Mutations in a minibinder against UPF0102 protein A2W19_15135

The starting design is a helical minibinder that sits with its third and fourth helices against the bacterial UPF0102 protein A2W19_15135. All structures here are modelled, and every verdict on binding is a prediction drawn from them, not a measurement.

Target: MSNESSKELGESGEKCAAAFLNEKSFDILKRNFRYGRSGEIDIIAKRNNLIVFVEVKNRTSDRFGGALYSISSKKKRNLKLAAKAFLSFHPEYNRPDYTFRFDLISITDNTVEWIEDIVR

Starting design: MSKEEIVKLLEKVLSSLASDPEKASKAAEELVEGNKNDLEKLKEIREKLFEGVGDLVDKIPDDEIVDRMIKLHGKYRKLLDEAIEKAEKQ

Folding the sequences together gives this model.
Amino acid sequence: MSNESSKELGESGEKCAAAFLNEKSFDILKRNFRYGRSGEIDIIAKRNNLIVFVEVKNRTSDRFGGALYSISSKKKRNLKLAAKAFLSFHPEYNRPDYTFRFDLISITDNTVEWIEDIVR
Amino acid sequence: MSKEEIVKLLEKVLSSLASDPEKASKAAEELVEGNKNDLEKLKEIREKLFEGVGDLVDKIPDDEIVDRMIKLHGKYRKLLDEAIEKAEKQ
């Protein structure tokens, strides 16, 4: 896959991740949520009282492991910022009976990998 | 209201968000009331507020201040959404 197709792969990857989450009984609440220049979450989804803030990674390699799950401190802050903003705009979800989690969905041509709880 | 006037009001609201929640709430209420009959201005204010607060929180390193600003932004977003809904029914 060339650099020129990365944009098309990104859009297809997010659609694929959304379909994967639907298959896992999540309802998609929002795609491509942004707050300011830094805060960005690719997918926000809900299953019962669980809300997940999902980062979607598109890979051209079949290999997953160690460094692929590494999220920089800056990215973690930006995910938290966007999540706080989303919850501030949606007080119906900003309640004690809801649980919040940050997940990663990594997609290659061959596989979908779902890594739960990537920000603690 | 002109675009320049909207920008000035957003700057006033953003300054109030940083210093005093009660002053910020009054400023937001005044902004909405002053434009309650102008759907397109209300939508523009909502967009500019979203962009302006987002840019401001990017510049502030103190997470406690940022959290307070985000909480107030949510309150004002709700106020704007309600005003927009009313204006759309008219």
């Amino acid at each position: 896959m060339s650099n020129e197709s990365s944009k098309e792969l990104g859009e297809s990857g997010e659609k694929c991740a959304a379909a994967f989450l639907n298959e896992k009984s999540f309802d998609i609440l929002k795609r491509n949520f942004r707050y300011g220049r830094s805060g960005e979450i690719d997918i926000i989804a809900k299953r019962n009282n669980l809300i997940v803030f999902v980062e979607v990674k598109n890979r051209t390699s079949d290999r997953f492991g160690g460094a692929l799950y590494s999220i920089s401190s800056k990215k973690k802050r930006n995910l938290k910022l966007a999540a706080k903003a989303f919850l501030s705009f949606h007080p119906e979800y900003n309640r004690p009976d809801y649980t919040f989690r940050f997940d990663l969905i990594s997609i290659t041509d061959n596989t979908v990998e779902w890594i739960e709880d990537i920000v603690r | 209201m002109s675009k320049e006037e909207i920008v000035k009001l957003l700057e006033k609201v953003l300054s109030s968000l940083a210093s005093d929640p009660e002053k910020a709430s009054k400023a937001a209420e005044e902004l909405v009331e002053g434009n309650k009959n102008d759907l397109e201005k209300l939508k523009e204010i909502r967009e500019k507020l979203f962009e302006g607060v987002g840019d401001l929180v990017d510049k502030i390193p103190d997470d406690e201040i940022v959290d307070r600003m985000i909480k107030l932004h949510g309150k004002y977003r709700k106020l704007l959404d309600e005003a927009i809904e009313k204006a759309e029914k008219q």

The target offers a strand and loop running from Arg34 to Ser38, and a helical face running from Arg77 to Phe89. Binder Phe50, Val57, Ile70 and His73 gather around target Tyr35, with Val57 and Ile70 also reaching target Leu81, and Phe50, His73 and the binder's own Arg77 meeting target Phe89. Binder Asp55, Asp63 and Asp67 form salt bridges with target Arg37, Arg77 and Lys84, respectively, while binder Asp58 hydrogen-bonds to the target loop. Each design below is made from, and compared with, the best one so far, called the parent.

1. Introduced into the binder, Ile45Leu + Lys48Ile gives a predicted affinity that is conserved. Both positions lie on helix 3 and make no lasting contact with the target before or after, which probably explains why even removing a charge matters little. The starting design remains the parent.

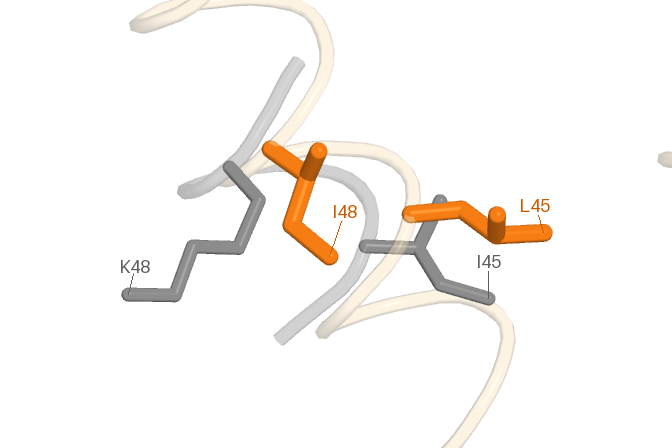
Ile45Leu + Lys48Ile, with old side chains gray and new ones orange; target residues, blue in these close-ups, are too distant to appear. Dashes in these pictures mark polar contacts in a single prediction; the text counts only contacts that most of the models share.

2. The Gly74Arg variant's affinity is estimated to be lower than the parent's. On helix 4, the glycine backbone hydrogen-bonds to target Ser88. Arginine bonds to that serine's backbone instead, and binder Ile70 loses contact with target Leu81 and Ala85. The long side chain may push the helix off its nonpolar seat, and it is not kept.

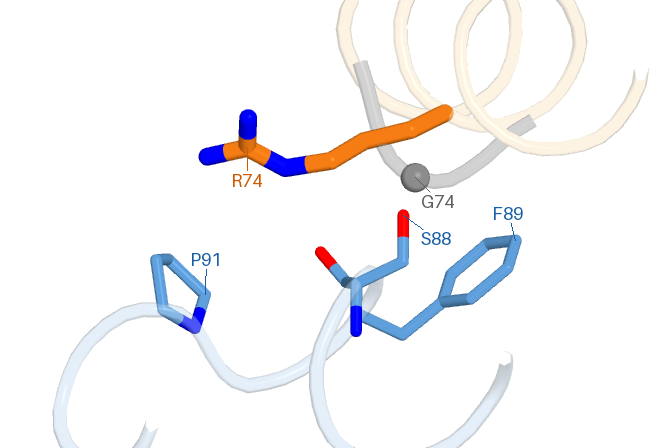
Gly74Arg beside target Ser88, Phe89 and Pro91.

3. The Ile60Thr variant is predicted to bind much more strongly than the parent. In the loop between helices 3 and 4, isoleucine makes a backbone hydrogen bond to target Arg77, whereas threonine only grazes it. Binder Ile70 also loses contact with target Leu81, so the contacts do not explain the gain. This design becomes the parent.

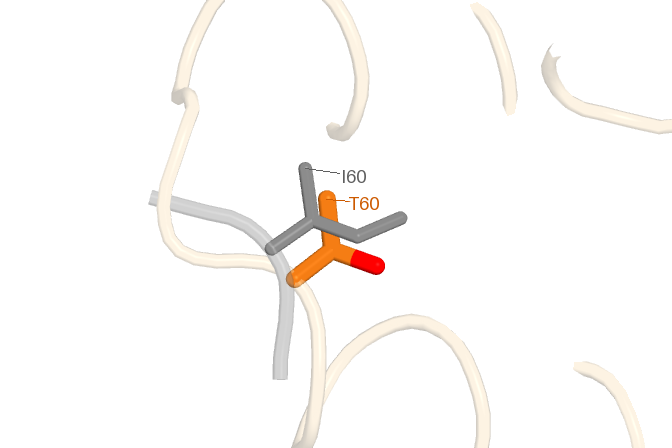
Ile60Thr, with no target residue near enough to draw.

4. Val53Thr + Asp58Ala + Asp63Phe is likely a major setback. Binder position 53 stays marginal to target Tyr35. Ala58 touches target Ser38 but gives up the aspartate's hydrogen bonds to Arg37 and Ser38, and Phe63 replaces a salt bridge to target Arg77 with simple packing. Losing these polar contacts together may be costly, though no single mutation can be blamed. The parent stands.

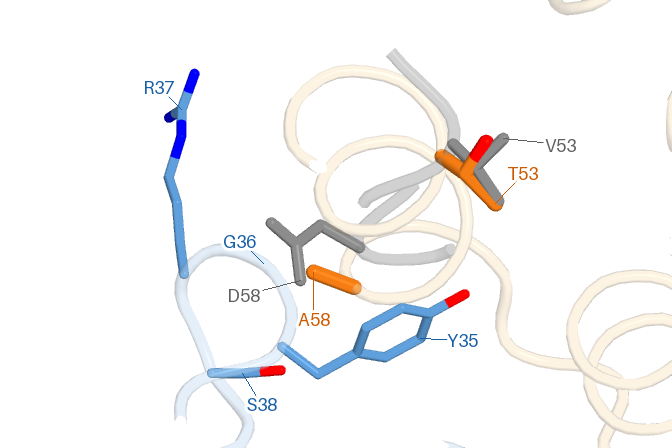
Asp58Ala and Val53Thr near target Tyr35, Gly36, Arg37 and Ser38.

5. With Val53Phe + Val57Leu + Pro61Met, the modelled complex seems far more loosely bound. Binder Phe53 still only brushes target Tyr35, Leu57 keeps the valine's contacts with Tyr35 and Leu81, and Met61 in the loop settles against target Arg77. However, binder Ile70 loses target Tyr35, and Asp67 no longer packs against target Lys84. Added bulk or the loss of a rigid proline may shift helix 4. None is kept.

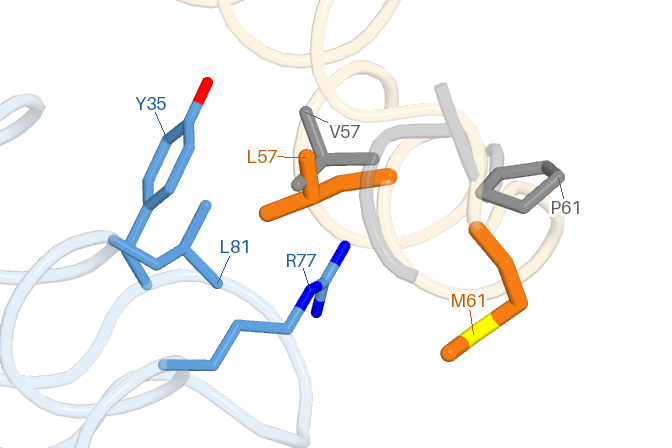
Val57Leu and Pro61Met with target Tyr35, Arg77 and Leu81.

6. Introducing Phe50Tyr + Asp58Ser + Gly74His gives a predicted affinity that is severely compromised. Binder Tyr50 keeps its contacts with target Tyr35 and Phe89 and adds a hydrogen bond to the Arg34 backbone. His74 lies against target Ser88 and Phe89, bonding to the serine backbone. Ser58, though, loses the aspartate's bonds to the target loop. That loss or crowding at position 74 may outweigh the additions, and the parent stays.

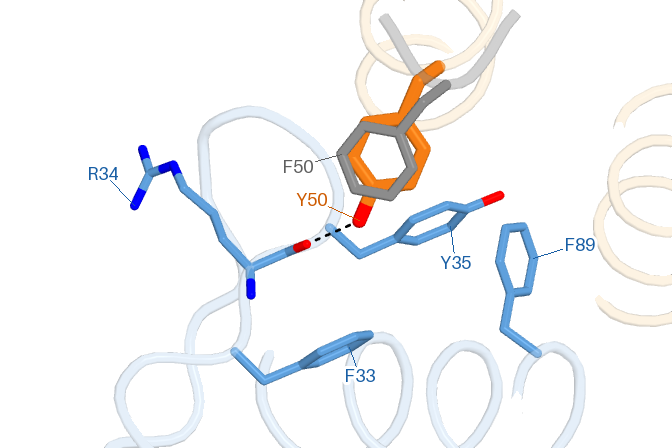
Phe50Tyr among target Phe33, Arg34, Tyr35 and Phe89.

7. The Glu51Arg variant's affinity is estimated to be close to the parent's. Neither side chain at this helix 3 position holds a contact with the target. Binder Asp55 regains its salt bridge to target Arg37, without evident benefit, and the mutation is not adopted here.

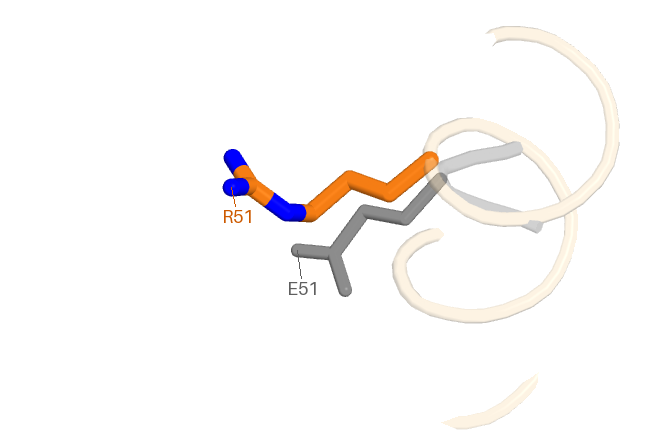
Glu51Arg, with no target residue close enough to show.

8. The Phe50Val + Glu51Arg + Gly52Glu variant is expected to bind more strongly than the parent. Binder Val50 still meets target Tyr35 and Phe89, and its backbone now hydrogen-bonds to that of Gly36. Arg51 rests against target Arg37 despite their like charges, and Glu52 just reaches it. Binder Asp55 gains a salt bridge, packing and a backbone hydrogen bond with Arg37, as Asp58 withdraws from it. The smaller valine may let the loop approach, but the credit belongs to the set, which becomes the parent.

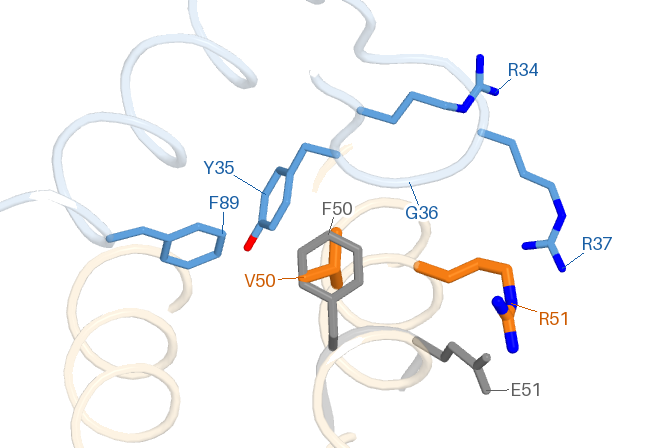
Phe50Val and Glu51Arg with target Tyr35, Gly36, Arg37 and Phe89.

9. Asp58Ala is likely a wash. In this parent, binder Asp58 hydrogen-bonds to target Ser38 and forms salt bridges with target Lys74 and Arg77. Alanine keeps only the backbone bond to Arg77, but binder Asp63 picks up a salt bridge to that arginine, perhaps compensating. The parent is unchanged.

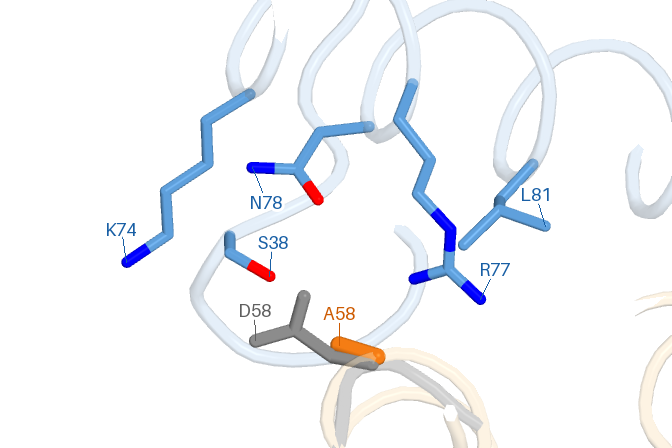
Asp58Ala near target Ser38, Lys74, Arg77, Asn78 and Leu81.

10. With Val57Arg + Asp67Tyr, the predicted complex seems much looser, and no reliable pose emerges. In the parent, binder Val57 nestles against target Tyr35 and Leu81, and Asp67 pairs with target Lys84. Putting a charge on that nonpolar patch while removing a salt bridge plausibly disrupts docking. Both mutations are dropped.

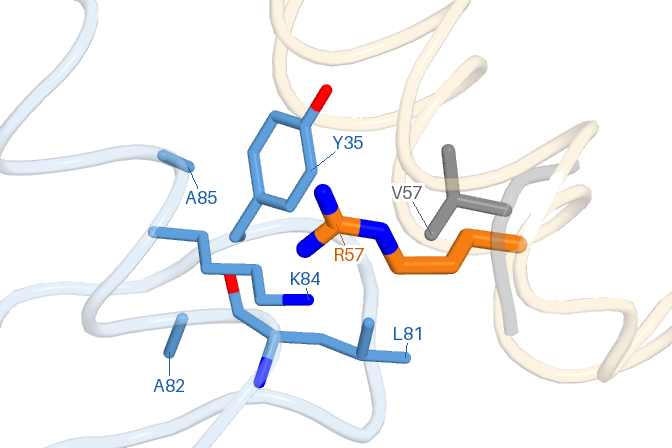
Val57Arg laid onto the parent's pose, near target Tyr35, Leu81, Lys84 and Ala85.

11. Introduced together, Glu44Leu + Asp58Ala gives a predicted affinity that is improved. As in design 9, binder Ala58 keeps its backbone bond to target Arg77, and Asp63 gains the salt bridge. Since Asp58Ala alone is neutral, the difference points to Glu44Leu, at least in this pairing. Neither residue at position 44 on helix 3 engages the target, so any effect is presumably indirect. This design becomes the parent.

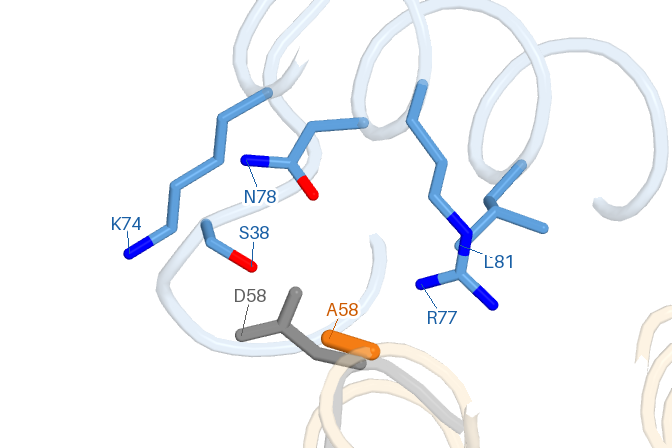
Asp58Ala with target Ser38, Lys74, Arg77, Asn78 and Leu81.

12. The Val53Ile + Asp55Trp + Val57His variant's affinity is estimated to be far below the parent's, and its placement is uncertain. Binder Val53 is peripheral, but tryptophan cannot reproduce the salt bridge from Asp55 to target Arg37, and histidine brings a polar ring to the spot where Val57 meets target Tyr35 and Leu81. Either could account for the loss. The parent stands.

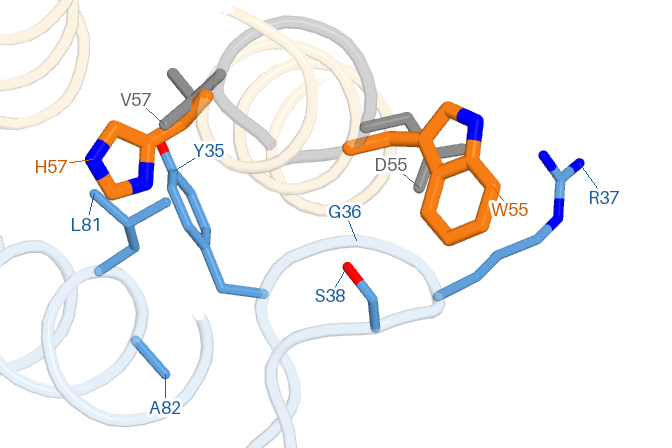
Asp55Trp and Val57His overlaid on the parent's pose, near target Tyr35, Arg37 and Leu81.

13. The Val50Ile + Lys71Ala variant is predicted to bind about as strongly as the parent. Binder Ile50, branched like valine, preserves the contacts with target Tyr35 and Phe89 and the backbone bond to Gly36. Position 71 on helix 4 stays clear of the target. The salt bridge from binder Asp63 to target Arg77 lapses at no apparent cost. Neither mutation is carried forward.

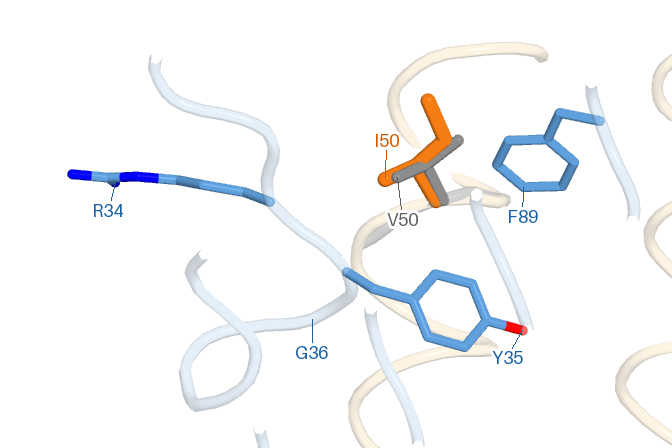
Val50Ile beside target Arg34, Tyr35, Gly36 and Phe89.

14. Asp55Glu + Val66Phe + Ile70Lys is likely a severe setback, with no dependable model of the complex. Glutamate keeps the charge facing target Arg37 but lengthens the reach, and phenylalanine adds bulk where binder Val66 skims target Arg77 and Leu81. Lysine replaces the nonpolar Ile70 against target Tyr35 and Lys84, where it could be repelled. The effects cannot be separated, and all are discarded.

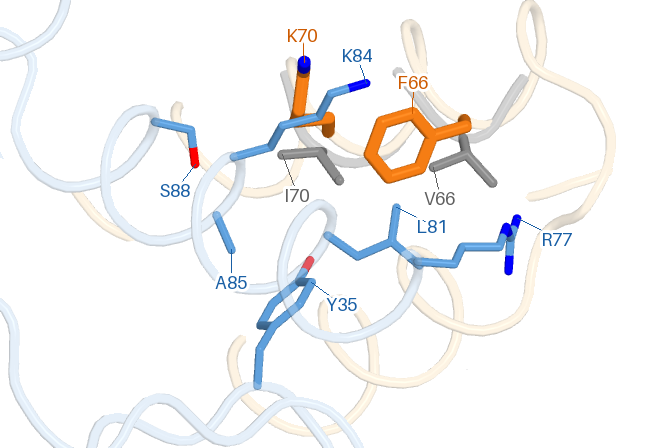
Ile70Lys and Val66Phe placed on the parent's pose, near target Tyr35, Arg77, Leu81 and Lys84.

15. With Ala58Gln + Ile70Asp, the modelled complex seems far more loosely bound. Binder Gln58 adds contacts with target Ser38 and Asn78 and a hydrogen bond to the Tyr35 backbone. Asp70 hydrogen-bonds to target Tyr35 but gives up the isoleucine's packing with Tyr35 and Lys84, and binder His73 loses its hold on the tyrosine. New polar bonds appear to be a poor exchange for that packing. The parent stays.

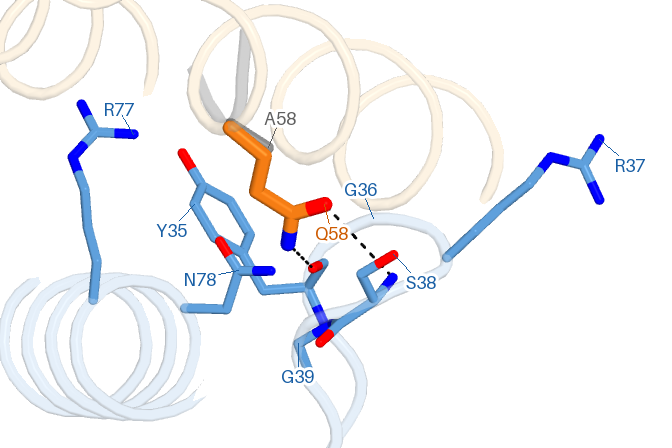
Ala58Gln near target Tyr35, Ser38, Arg77 and Asn78.

16. Introducing Asp63Tyr + Ile70Glu + His73Gly gives a predicted affinity that is badly compromised, and the binder cannot be placed with confidence. These helix 4 mutations remove the charge paired with target Arg77, put an acid beside target Tyr35, and delete the ring that contacts Tyr35 and Phe89. Glycine may also weaken the helix. None is kept.

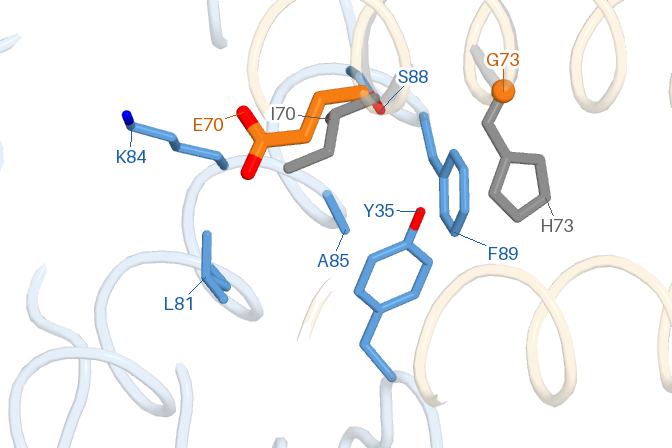
Ile70Glu and His73Gly laid onto the parent's pose, near target Tyr35, Lys84 and Phe89.

17. The His73Met + Gly74His variant's affinity is estimated to be much lower than the parent's, again without a trustworthy pose. Methionine is a poor substitute for the hydrogen bond from binder His73 to target Tyr35, and histidine at 74 may crowd target Ser88 and Phe89, which glycine only skirts. The parent is retained.

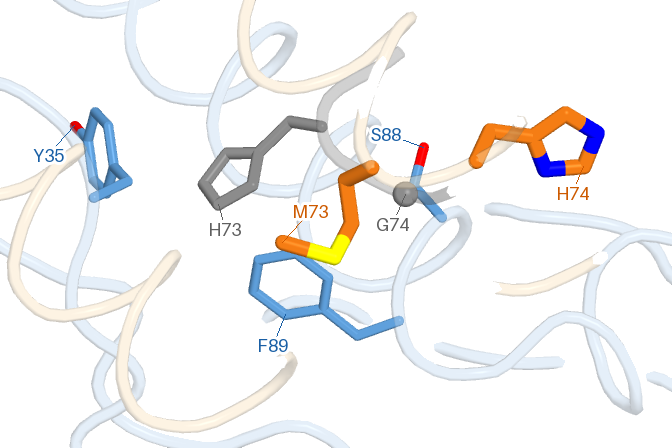
His73Met + Gly74His with target Tyr35, Ser88 and Phe89.

18. The Thr60Val + Val66Ala + Arg77Tyr variant is expected to bind about as strongly as the parent. Binder Val60 keeps the backbone bond to target Arg77 that Thr60 makes in this parent, and Ala66 remains marginal. Binder Tyr77 leans on target Phe89 as the arginine does. Binder Ile70 gains contacts with target Leu81 and Ser88 to no clear advantage, so the parent stands.

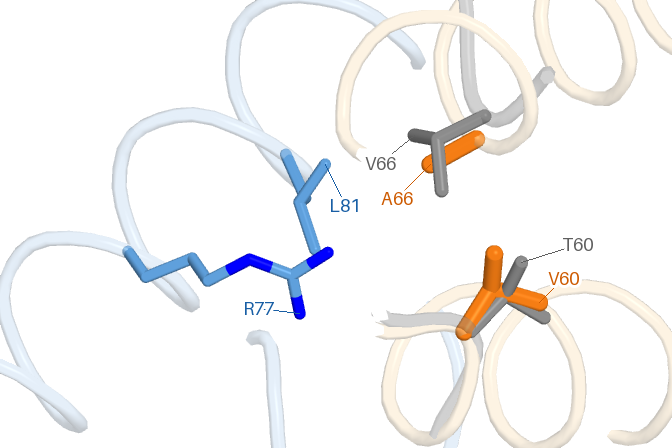
Thr60Val and Val66Ala near target Arg77 and Leu81.

19. Asp55Gln + Ala58Trp is likely a large setback, and yields no convincing pose. Glutamine removes the binder charge that pairs with target Arg37, while tryptophan may be too bulky for the space by the target loop and Arg77. Neither is adopted.

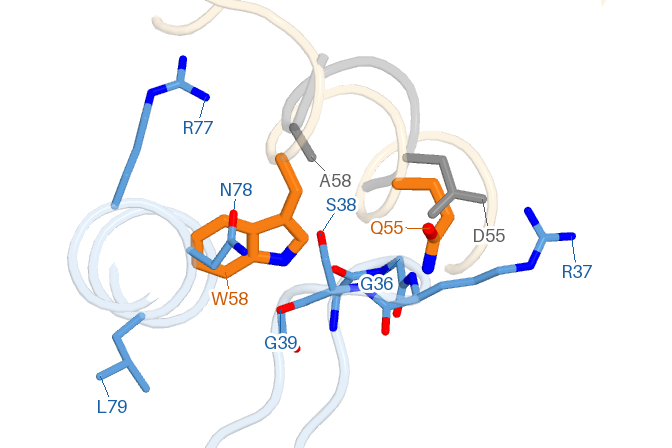
Ala58Trp + Asp55Gln overlaid on the parent's pose, near target Arg37, Ser38, Arg77 and Asn78.

The best overall is design 11, which carries Glu44Leu + Phe50Val + Glu51Arg + Gly52Glu + Asp58Ala + Ile60Thr. It has a confidently modelled interface and is predicted to bind much more strongly than the starting design.

Final design: MSKEEIVKLLEKVLSSLASDPEKASKAAEELVEGNKNDLEKLKLIREKLVREVGDLVAKTPDDEIVDRMIKLHGKYRKLLDEAIEKAEKQ

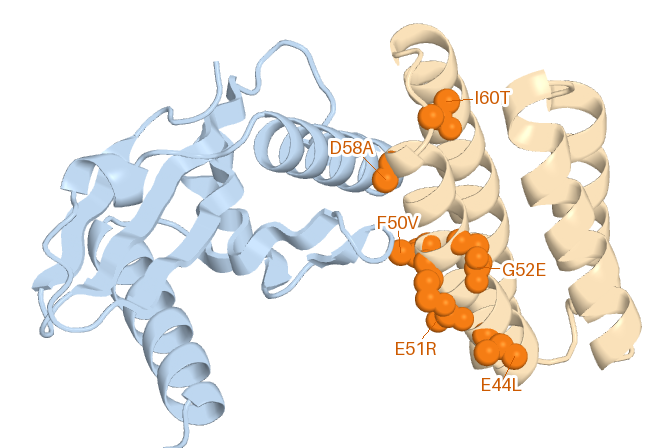
The final complex, with the target pale blue, the binder pale orange and the mutated side chains as orange spheres.

The predictions favor a close, largely nonpolar fit around target Tyr35, Leu81 and Phe89. On the binder, that means valine or isoleucine at 50, with its backbone bonded to target Gly36, together with Val57, Ile70 and the hydrogen-bonding ring of His73. Around this core, they favor aspartates at binder positions 55, 63 and 67, facing target Arg37, Arg77 and Lys84, although the Asp63 bridge can lapse. Alanine suffices at 58 once Asp55 holds the target loop, and threonine or valine serves at 60. Leu44 also appears helpful, though it makes no contact.

The predictions disfavor a bulky replacement for binder Gly74, charged or polar residues at 57 and 70, and the loss of Asp55 or His73. Of these, only position 74 is tested alone, so the rest are inferences from combined mutations. Extra hydrogen bonds do not appear to repay disturbed packing around target Tyr35.